The target is a bacterial SWIM-type domain-containing protein.

Target sequence: MQSSLIGKVQKAKQYAQEPERVRFESFSIAFSGENGDHAVTYDHGKWNCSCHFFAGWEICCHTMAVERLLGVMVSDKQSYPELLSHAEAAVAAGA

Starting binder: NNSRRRRRATLVVVVDDIDDDGGGVRIEMVGTVTIDTDDDDLFELIVREIARRIRERIKKALKKQ

Predicted complex (target, then binder):
């Protein structure tokens, strides 16, 4: 019986929450539904989304949601302070 | 600094929240993470834990609607 396995499981849970130890280099997230498909991508700090709002503002509700979802594992936050405050107000007012 | 030993893993997470009426959302994530460890067993456990946490966060976000 490998008694050290329990200790490693607990250490893995700790490490998964530590931003200095776990970071995304890149990812793609596809959202598929009956009303259409969207994709959010991240590659070494560069965000992209297929929606029209992102095309105009280089930020959208999808990229904001993904950044919140992944939290500290994404080290290159979207840098748009005044736009971010307007987008956050829109999200708070409704979906 | 000696903490630069990062290992790369491919992470795949799928959440399928489509009900019997065909409404809902399917989310597929594929990504590359770097993990600061030199222990093979711990590395695999961390990858599994990251995937589990992301899946649960996606499910939680979908239910809040």
């Amino acid at each position: 019986m490998q008694s050290s396995l329990i200790g490693k499981v607990q250490k893995a849970k700790q490490y998964a929450q530590e931003p200095e130890r776990v970071r995304f280099e890149s990812f793609s997230i596809a959202f598929s539904g009956e009303n259409g498909d969207h994709a959010v991508t991240y590659d070494h700090g560069k965000w992209n989304c297929s929606c029209h709002f992102f095309a105009g503002w280089e930020i959208c509700c999808h990229t904001m949601a993904v950044e919140r979802l992944l939290g500290v594992m994404v080290s290159d936050k979207q840098s748009y302070p005044e736009l971010l405050s307007h987008a956050e107000a829109a999200v708070a007012a409704g979906a | 600094n000696n903490s630069r030993r990062r290992r790369r893993a491919t992470l795949v997470v799928v959440v399928d929240d489509i009900d019997d009426d065909g409404g809902g959302v399917r989310i597929e994530m594929v990504g590359t993470v770097t993990i600061d460890t030199d222990d093979d067993d711990l590395f695999e456990l961390i990858v599994r834990e990251i995937a589990r946490r992301i899946r649960e966060r996606i499910k939680k976000a979908l239910k809040k609607q």

Every structure and outcome here is computed rather than measured, with each effect judged at a predicted binding interface.

What happens if we give the binder Ile35Trp + Arg57Leu, in its second strand and its helix? The modelled interaction stays about the same, so the starting design remains the running best. Ile35 only grazes the target, whereas tryptophan rests against target Tyr15, Arg21 and Val22. Losses may offset this: Leu57 still touches target Leu69 but cannot hydrogen-bond to its backbone as arginine does, and binder Asp36 lets go of target Arg21.

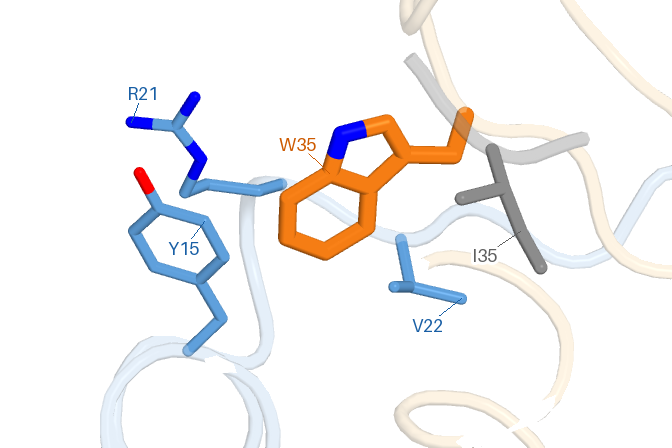
Ile35Trp, with the old side chain gray, the new one orange, and target Tyr15, Arg21 and Val22 blue. Here and below, any dashes link polar atoms that lie close in one sampled model; a bond that most other predictions lack is treated as absent in the text.

How about Met29Leu + Val33Gln + Ile35Tyr, all in the second strand? This design weakens the modelled interaction. Flexible Met29 reaches target Phe24, Phe27, Ile29 and Leu70, while the shorter leucine keeps only Phe24 and Ile29. Gln33 puts a polar amide against hydrophobic target Val22 and Phe24, and Tyr35 behaves much like the tryptophan. Poorer hydrophobic packing is a plausible cause.

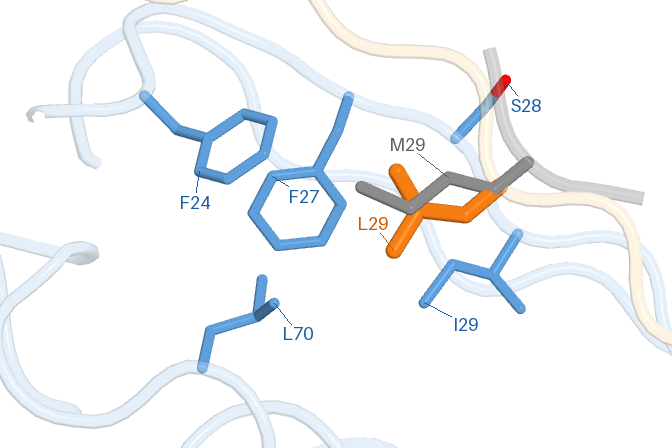
Met29Leu beside target Phe24, Phe27, Ile29 and Leu70.

What would you expect from Gly31Thr + Thr34Tyr, on the same strand? The modelled interaction gets weaker. Thr31 adds contacts with target Phe24, Phe27 and the Ser26 backbone, but Tyr34 loses threonine's side-chain hydrogen bond to the backbone of target Arg23. Binder Leu11 and Ile50 also leave target Phe24 and Met73, respectively, so the added bulk may disturb the surrounding fit.

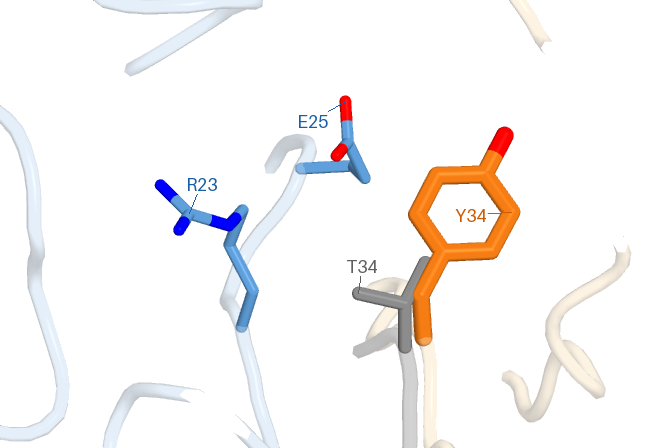
Thr34Tyr with target Arg23 and Glu25.

Where does Glu28Arg + Ile54Lys take us? It leads to a weaker modelled interaction. Binder position 28 keeps its backbone hydrogen bond to target Ala30. In the helix, Lys54 retains target Leu70 and Met73 but loses Phe24. A charge may suit this greasy patch poorly, though neither mutation is tested alone.

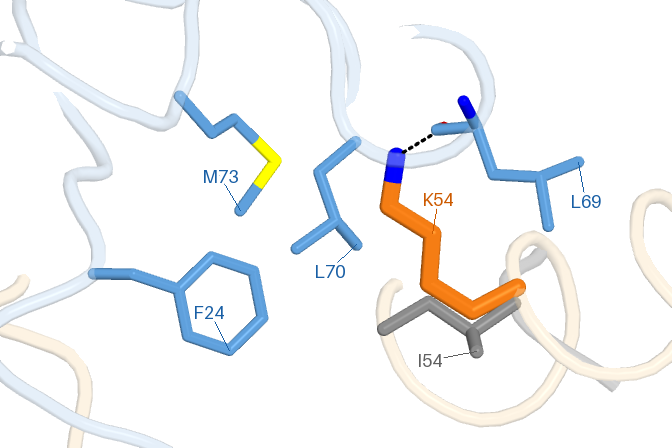
Ile54Lys near target Phe24, Leu70 and Met73.

Does Gly31Ala + Glu49Phe + Ile50Val change anything? The modelled interaction holds roughly steady. Ala31 settles against target Phe24 and Phe27, which glycine hardly reaches. On the helix, Phe49 trades target Ala16 for Val9 and Ala12, and Val50 picks up Ala16. The binder's first strand meanwhile loses packing on target Phe24 and Glu25, perhaps cancelling the gains.

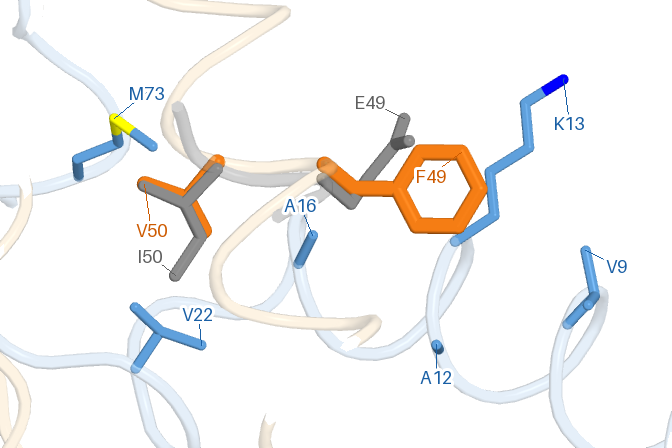
Glu49Phe + Ile50Val among target Val9, Ala12, Lys13, Ala16, Val22 and Met73.

What comes of Arg26His + Gly31Tyr + Val33Leu + Asp39Ala? The modelled interaction becomes far weaker. In the running best, binder Arg26 pairs with target Ser32, Val33 touches target Phe24, and Asp39 forms a salt bridge with target Lys8. The new design cannot be placed reliably, so there are no contacts to compare. Crowding by a tyrosine in glycine's place is only a guess.

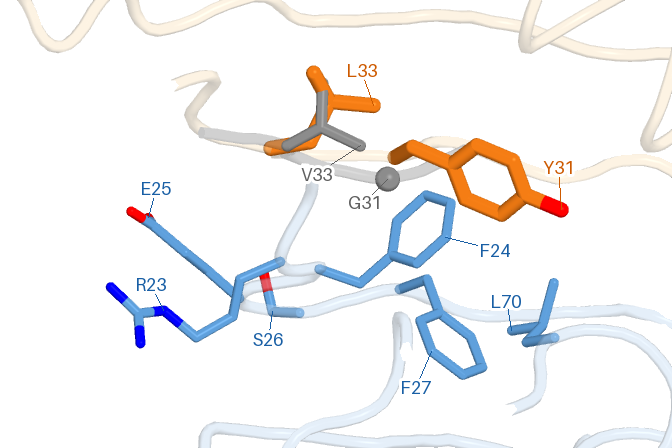
Gly31Tyr + Val33Leu with target Phe24, Ser26, Phe27 and Leu70.

And if we try Arg26Tyr + Thr34Ser + Ile46Val? Little changes in the modelled interaction. Binder positions 26 and 34 still pair with target Ser32 and Arg23 through the backbone, and Val46 still meets target Ala12 and Tyr15. Ser34 drops threonine's extra hydrogen bond, suggesting that this bond alone does not explain the earlier Tyr34 result.

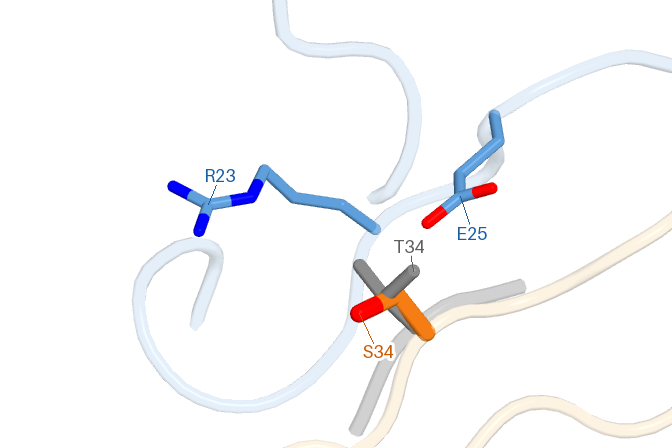
Thr34Ser beside target Arg23 and Glu25.

How does Leu42Tyr + Arg57Tyr fare, in a loop and the helix? The modelled interaction is about as strong as before. Leu42 lies against target Lys11, Ala12 and Tyr15, whereas tyrosine meets only Lys8. Tyr57 keeps the packing on target Leu69 without the hydrogen bond. New strand contacts with target Arg21, Val22 and Glu25 may compensate.

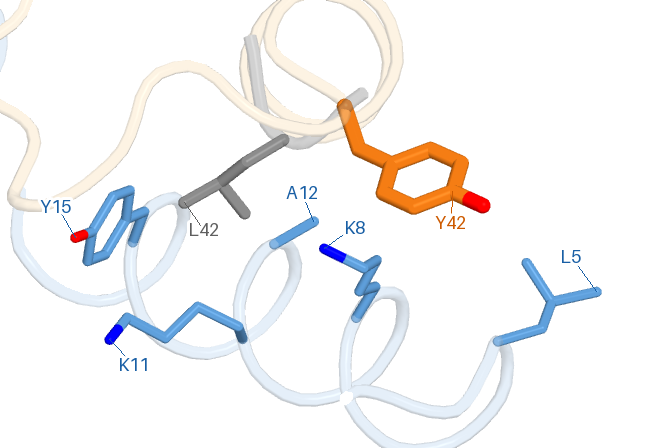
Leu42Tyr with target Lys8, Lys11, Ala12 and Tyr15.

What do you predict for Glu28Leu + Met29Arg + Gly31His + Asp41Glu? We get a much weaker modelled interaction. Glu41 preserves the salt bridge to target Lys8, but Arg29 abandons methionine's hydrophobic cluster. Leu28 and His31 now touch target Phe27, and the strand pairing slips: target Ser32 and Ala30 bond to binder Gly24 and Ile27 instead of positions 26 and 28. The strand may be shifting to avoid burying arginine's charge.

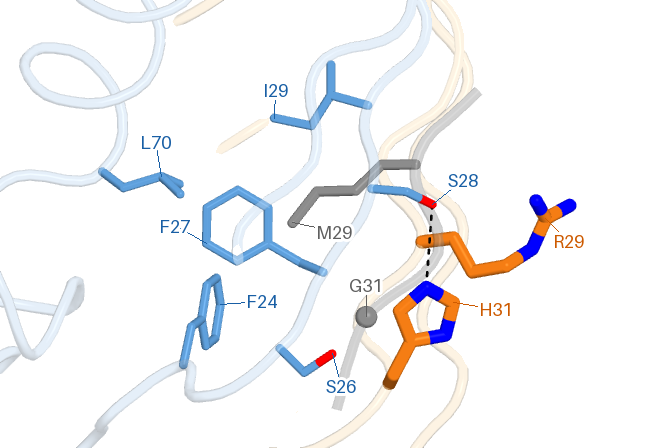
Met29Arg + Gly31His among target Phe24, Ser26, Phe27, Ser28, Ile29 and Leu70.

Which way does Gly22Ile + Leu42His + Leu45Glu move things? The modelled interaction hardly moves. Binder position 22 has no lasting contact in either form. His42 exchanges target Ala12 and Tyr15 for Lys8, and Glu45 gives up leucine's packing on target Lys8 and Val9. The loop's salt bridges to Lys8 vanish too, so either this region contributes little or added strand contacts make up for it.

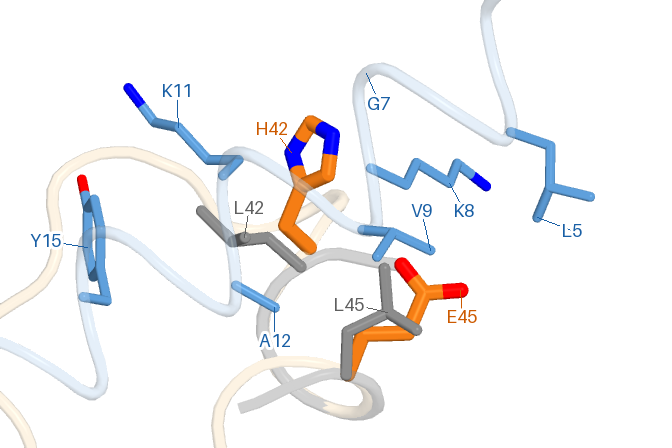
Leu42His + Leu45Glu near target Lys8, Val9, Lys11, Ala12 and Tyr15.

What about Val25His + Glu49Asp? The modelled interaction is essentially unchanged. Like valine, His25 merely brushes the target near Ser32. The shorter Asp49 keeps target Lys13 but no longer reaches Ala16, which binder Ile46 now covers.

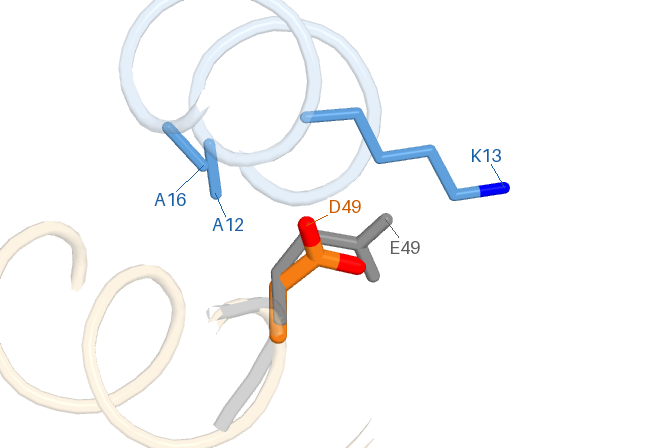
Glu49Asp with target Ala12, Lys13 and Ala16.

Will Ile35Val + Asp39Trp make a difference? It leaves the modelled interaction about level. Val35 nestles against target Val22, while Trp39, in the loop, loses the salt bridge to target Lys8 and finds no steady partner. Salt bridges exposed to water are often worth little, which may be the case here.

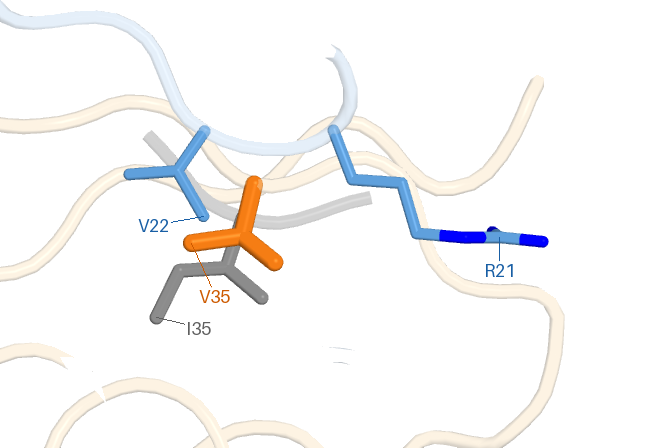
Ile35Val beside target Arg21 and Val22.

How does the binder respond to Leu11Ile + Asp36Glu + Leu42Lys? Its modelled interaction is much the same. Ile11 loses target Phe24, and Glu36 keeps the backbone pairing with target Arg21 but not the packing. Lys42 leaves target Ala12 and Tyr15 for Lys8. The loop's salt bridges disappear, possibly balanced by hydrogen bonds from binder Thr34 and Asp38 to target Glu25 and Tyr15.

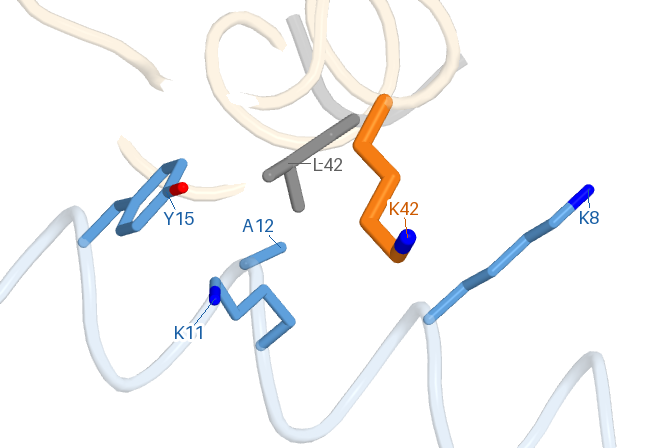
Leu42Lys with target Lys8, Lys11, Ala12 and Tyr15.

What follows from Ile35Val + Ile50Lys? There is no clear change in the modelled interaction, and the start is still the running best. Val35 again meets target Val22. Lys50 keeps isoleucine's contacts with target Val22 and Met73 and adds a hydrogen bond to the Ala16 backbone. Its hydrocarbon stem probably stands in for isoleucine while its tip finds a polar partner.

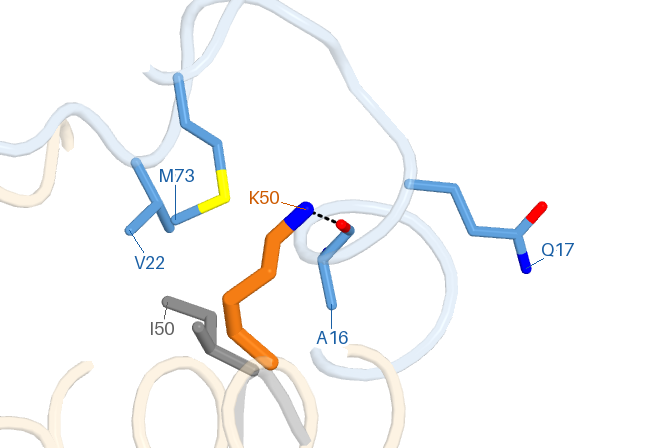
Ile50Lys among target Ala16, Gln17, Val22 and Met73.

What is your guess for Gly23Arg + Ile27Val + Lys60Arg + Ala61Tyr? The modelled interaction gets stronger, and this design becomes the running best. Near the helix's end, Ala61 has no steady contact, but tyrosine reaches target Phe31, Ala65 and Leu69. On the strand, binder Arg23 lies against target Glu34, and Val27 touches target Ile29 as well as Phe31. Position 60 stays unengaged. Covering more hydrophobic surface and placing a positive charge by a glutamate could both help, but we cannot divide the credit.

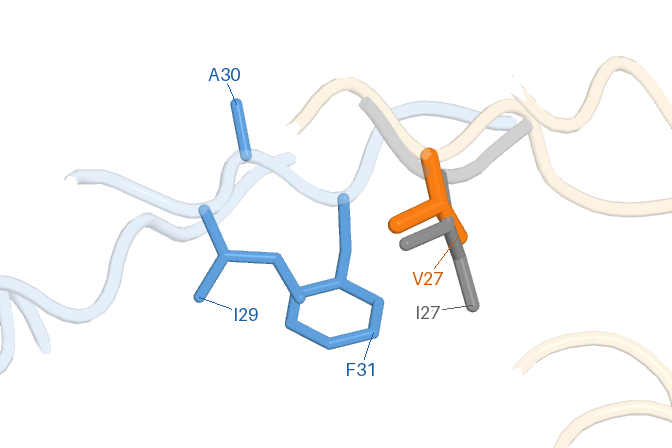
Ile27Val with target Ile29, Ala30 and Phe31.

On that background, what does Arg6His + Val25Ile + Asp39Ser + Ile54Arg do? The modelled interaction stays comparable, and the mutations are not kept. Ile25 touches target Phe31 as valine now does, while His6 and Ser39 lose their links to target Glu20 and Lys8. Arg54 keeps target Met73 but gives up Phe24 and Leu70. New contacts with target Tyr15 and Val22 may compensate, so a charge at position 54 does not always bring a net loss.

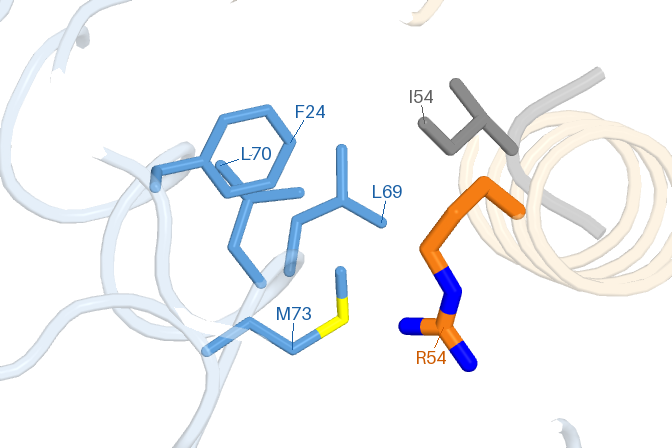
Ile54Arg near target Phe24, Leu70 and Met73.

Where do we land with Asp36Leu + Leu42Thr? The result is a stronger modelled interaction, and both mutations join the running best. Leu36 preserves the pairing and packing with target Arg21 and adds a hydrogen bond from its own backbone. Thr42 trades leucine's contacts for target Lys8, the loop's salt bridges to that lysine go, and binder Arg6 bonds to the target Arg21 backbone. Leucine may suit the hydrocarbon part of Arg21, but similar contact changes occur in neutral designs, so the explanation is incomplete.

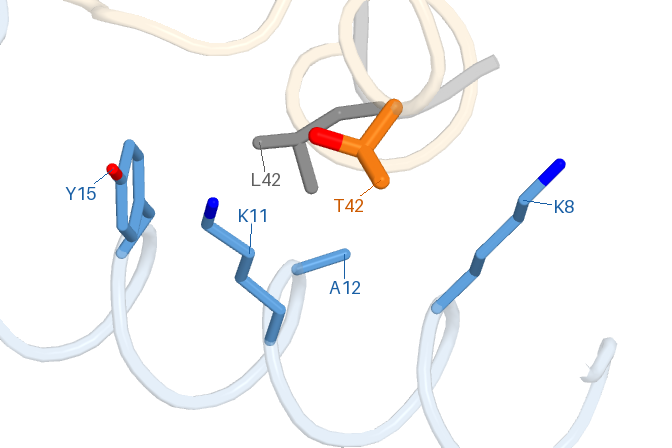
Leu42Thr beside target Lys8, Lys11, Ala12 and Tyr15.

What should Ser3Ala + Arg26Tyr + Lys64Ser bring? It strengthens the modelled interaction, and all three mutations are carried forward. Binder positions 3 and 64 make no steady contact before or after, and Tyr26 keeps the same backbone bond to target Ser32. The contacts do not explain this gain, and Arg26Tyr has already appeared in a neutral design.

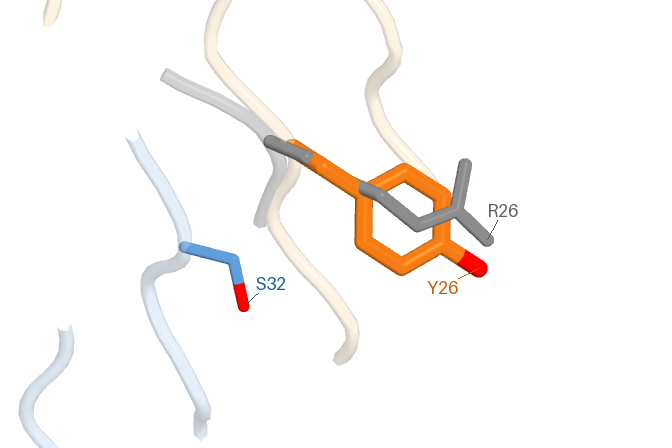
Arg26Tyr with target Ser32.

How does Val27Trp + Arg57Phe turn out? The modelled interaction gets far weaker, so the running best stands. Trp27 touches target Ile29 and Phe31, as valine does. Phe57 loses the hydrogen bond to target Leu69 and scarcely reaches it, and binder Ile58 loses Leu69 too. Since leucine and tyrosine at position 57 are tolerated in earlier designs, bulky tryptophan may be prying the helix away, though this is not isolated.

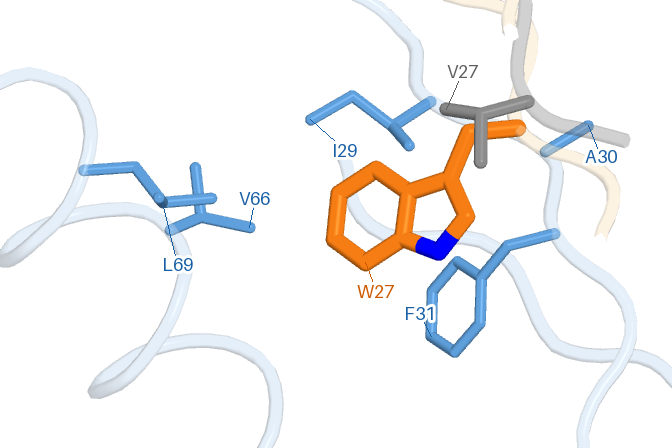
Val27Trp among target Ile29, Phe31, Val66 and Leu69.

The best design overall carries Ser3Ala + Gly23Arg + Arg26Tyr + Ile27Val + Asp36Leu + Leu42Thr + Lys60Arg + Ala61Tyr + Lys64Ser, and its modelled interaction is far stronger than that of the start.

Final binder: NNARRRRRATLVVVVDDIDDDGRGVYVEMVGTVTILTDDDDTFELIVREIARRIRERIKRYLKSQ

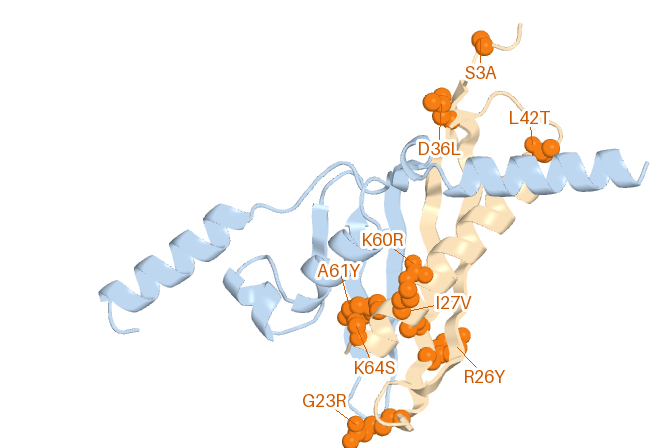
The final complex, with the target pale blue, the binder pale orange, and side chains that differ from the start as orange spheres.

So what does this target want from a binder? The predictions favor a strand whose positions 26, 28, 30, 32, 34 and 36 pair with the target backbone from Ser32 back to Arg21. Between them, they favor moderately sized hydrophobic side chains: binder Val27 on target Ile29 and Phe31, binder Met29 among target Phe24, Phe27, Ile29 and Leu70, and binder Val33 on target Val22 and Phe24. Position 31 seems best kept as glycine or alanine.

The binder's helix supplies further nonpolar packing through Ile46, Ile50, Ile54 and Ile58. The predicted gains, always from grouped mutations, include an aromatic residue at 61 over target Phe31, Ala65 and Leu69, an arginine at 23 that ends up salt-bridged to target Glu34, and leucine at 36 with threonine at 42. The loop facing target Lys8 tolerates many side chains, and its salt bridges to that residue appear dispensable.

The predictions disfavor designs that replace Met29, enlarge position 31 beyond alanine, or combine tryptophan at 27 with phenylalanine at 57, and they give mixed signals on a charge at 54. Above all, they favor extending the hydrophobic contact while keeping the strand in register.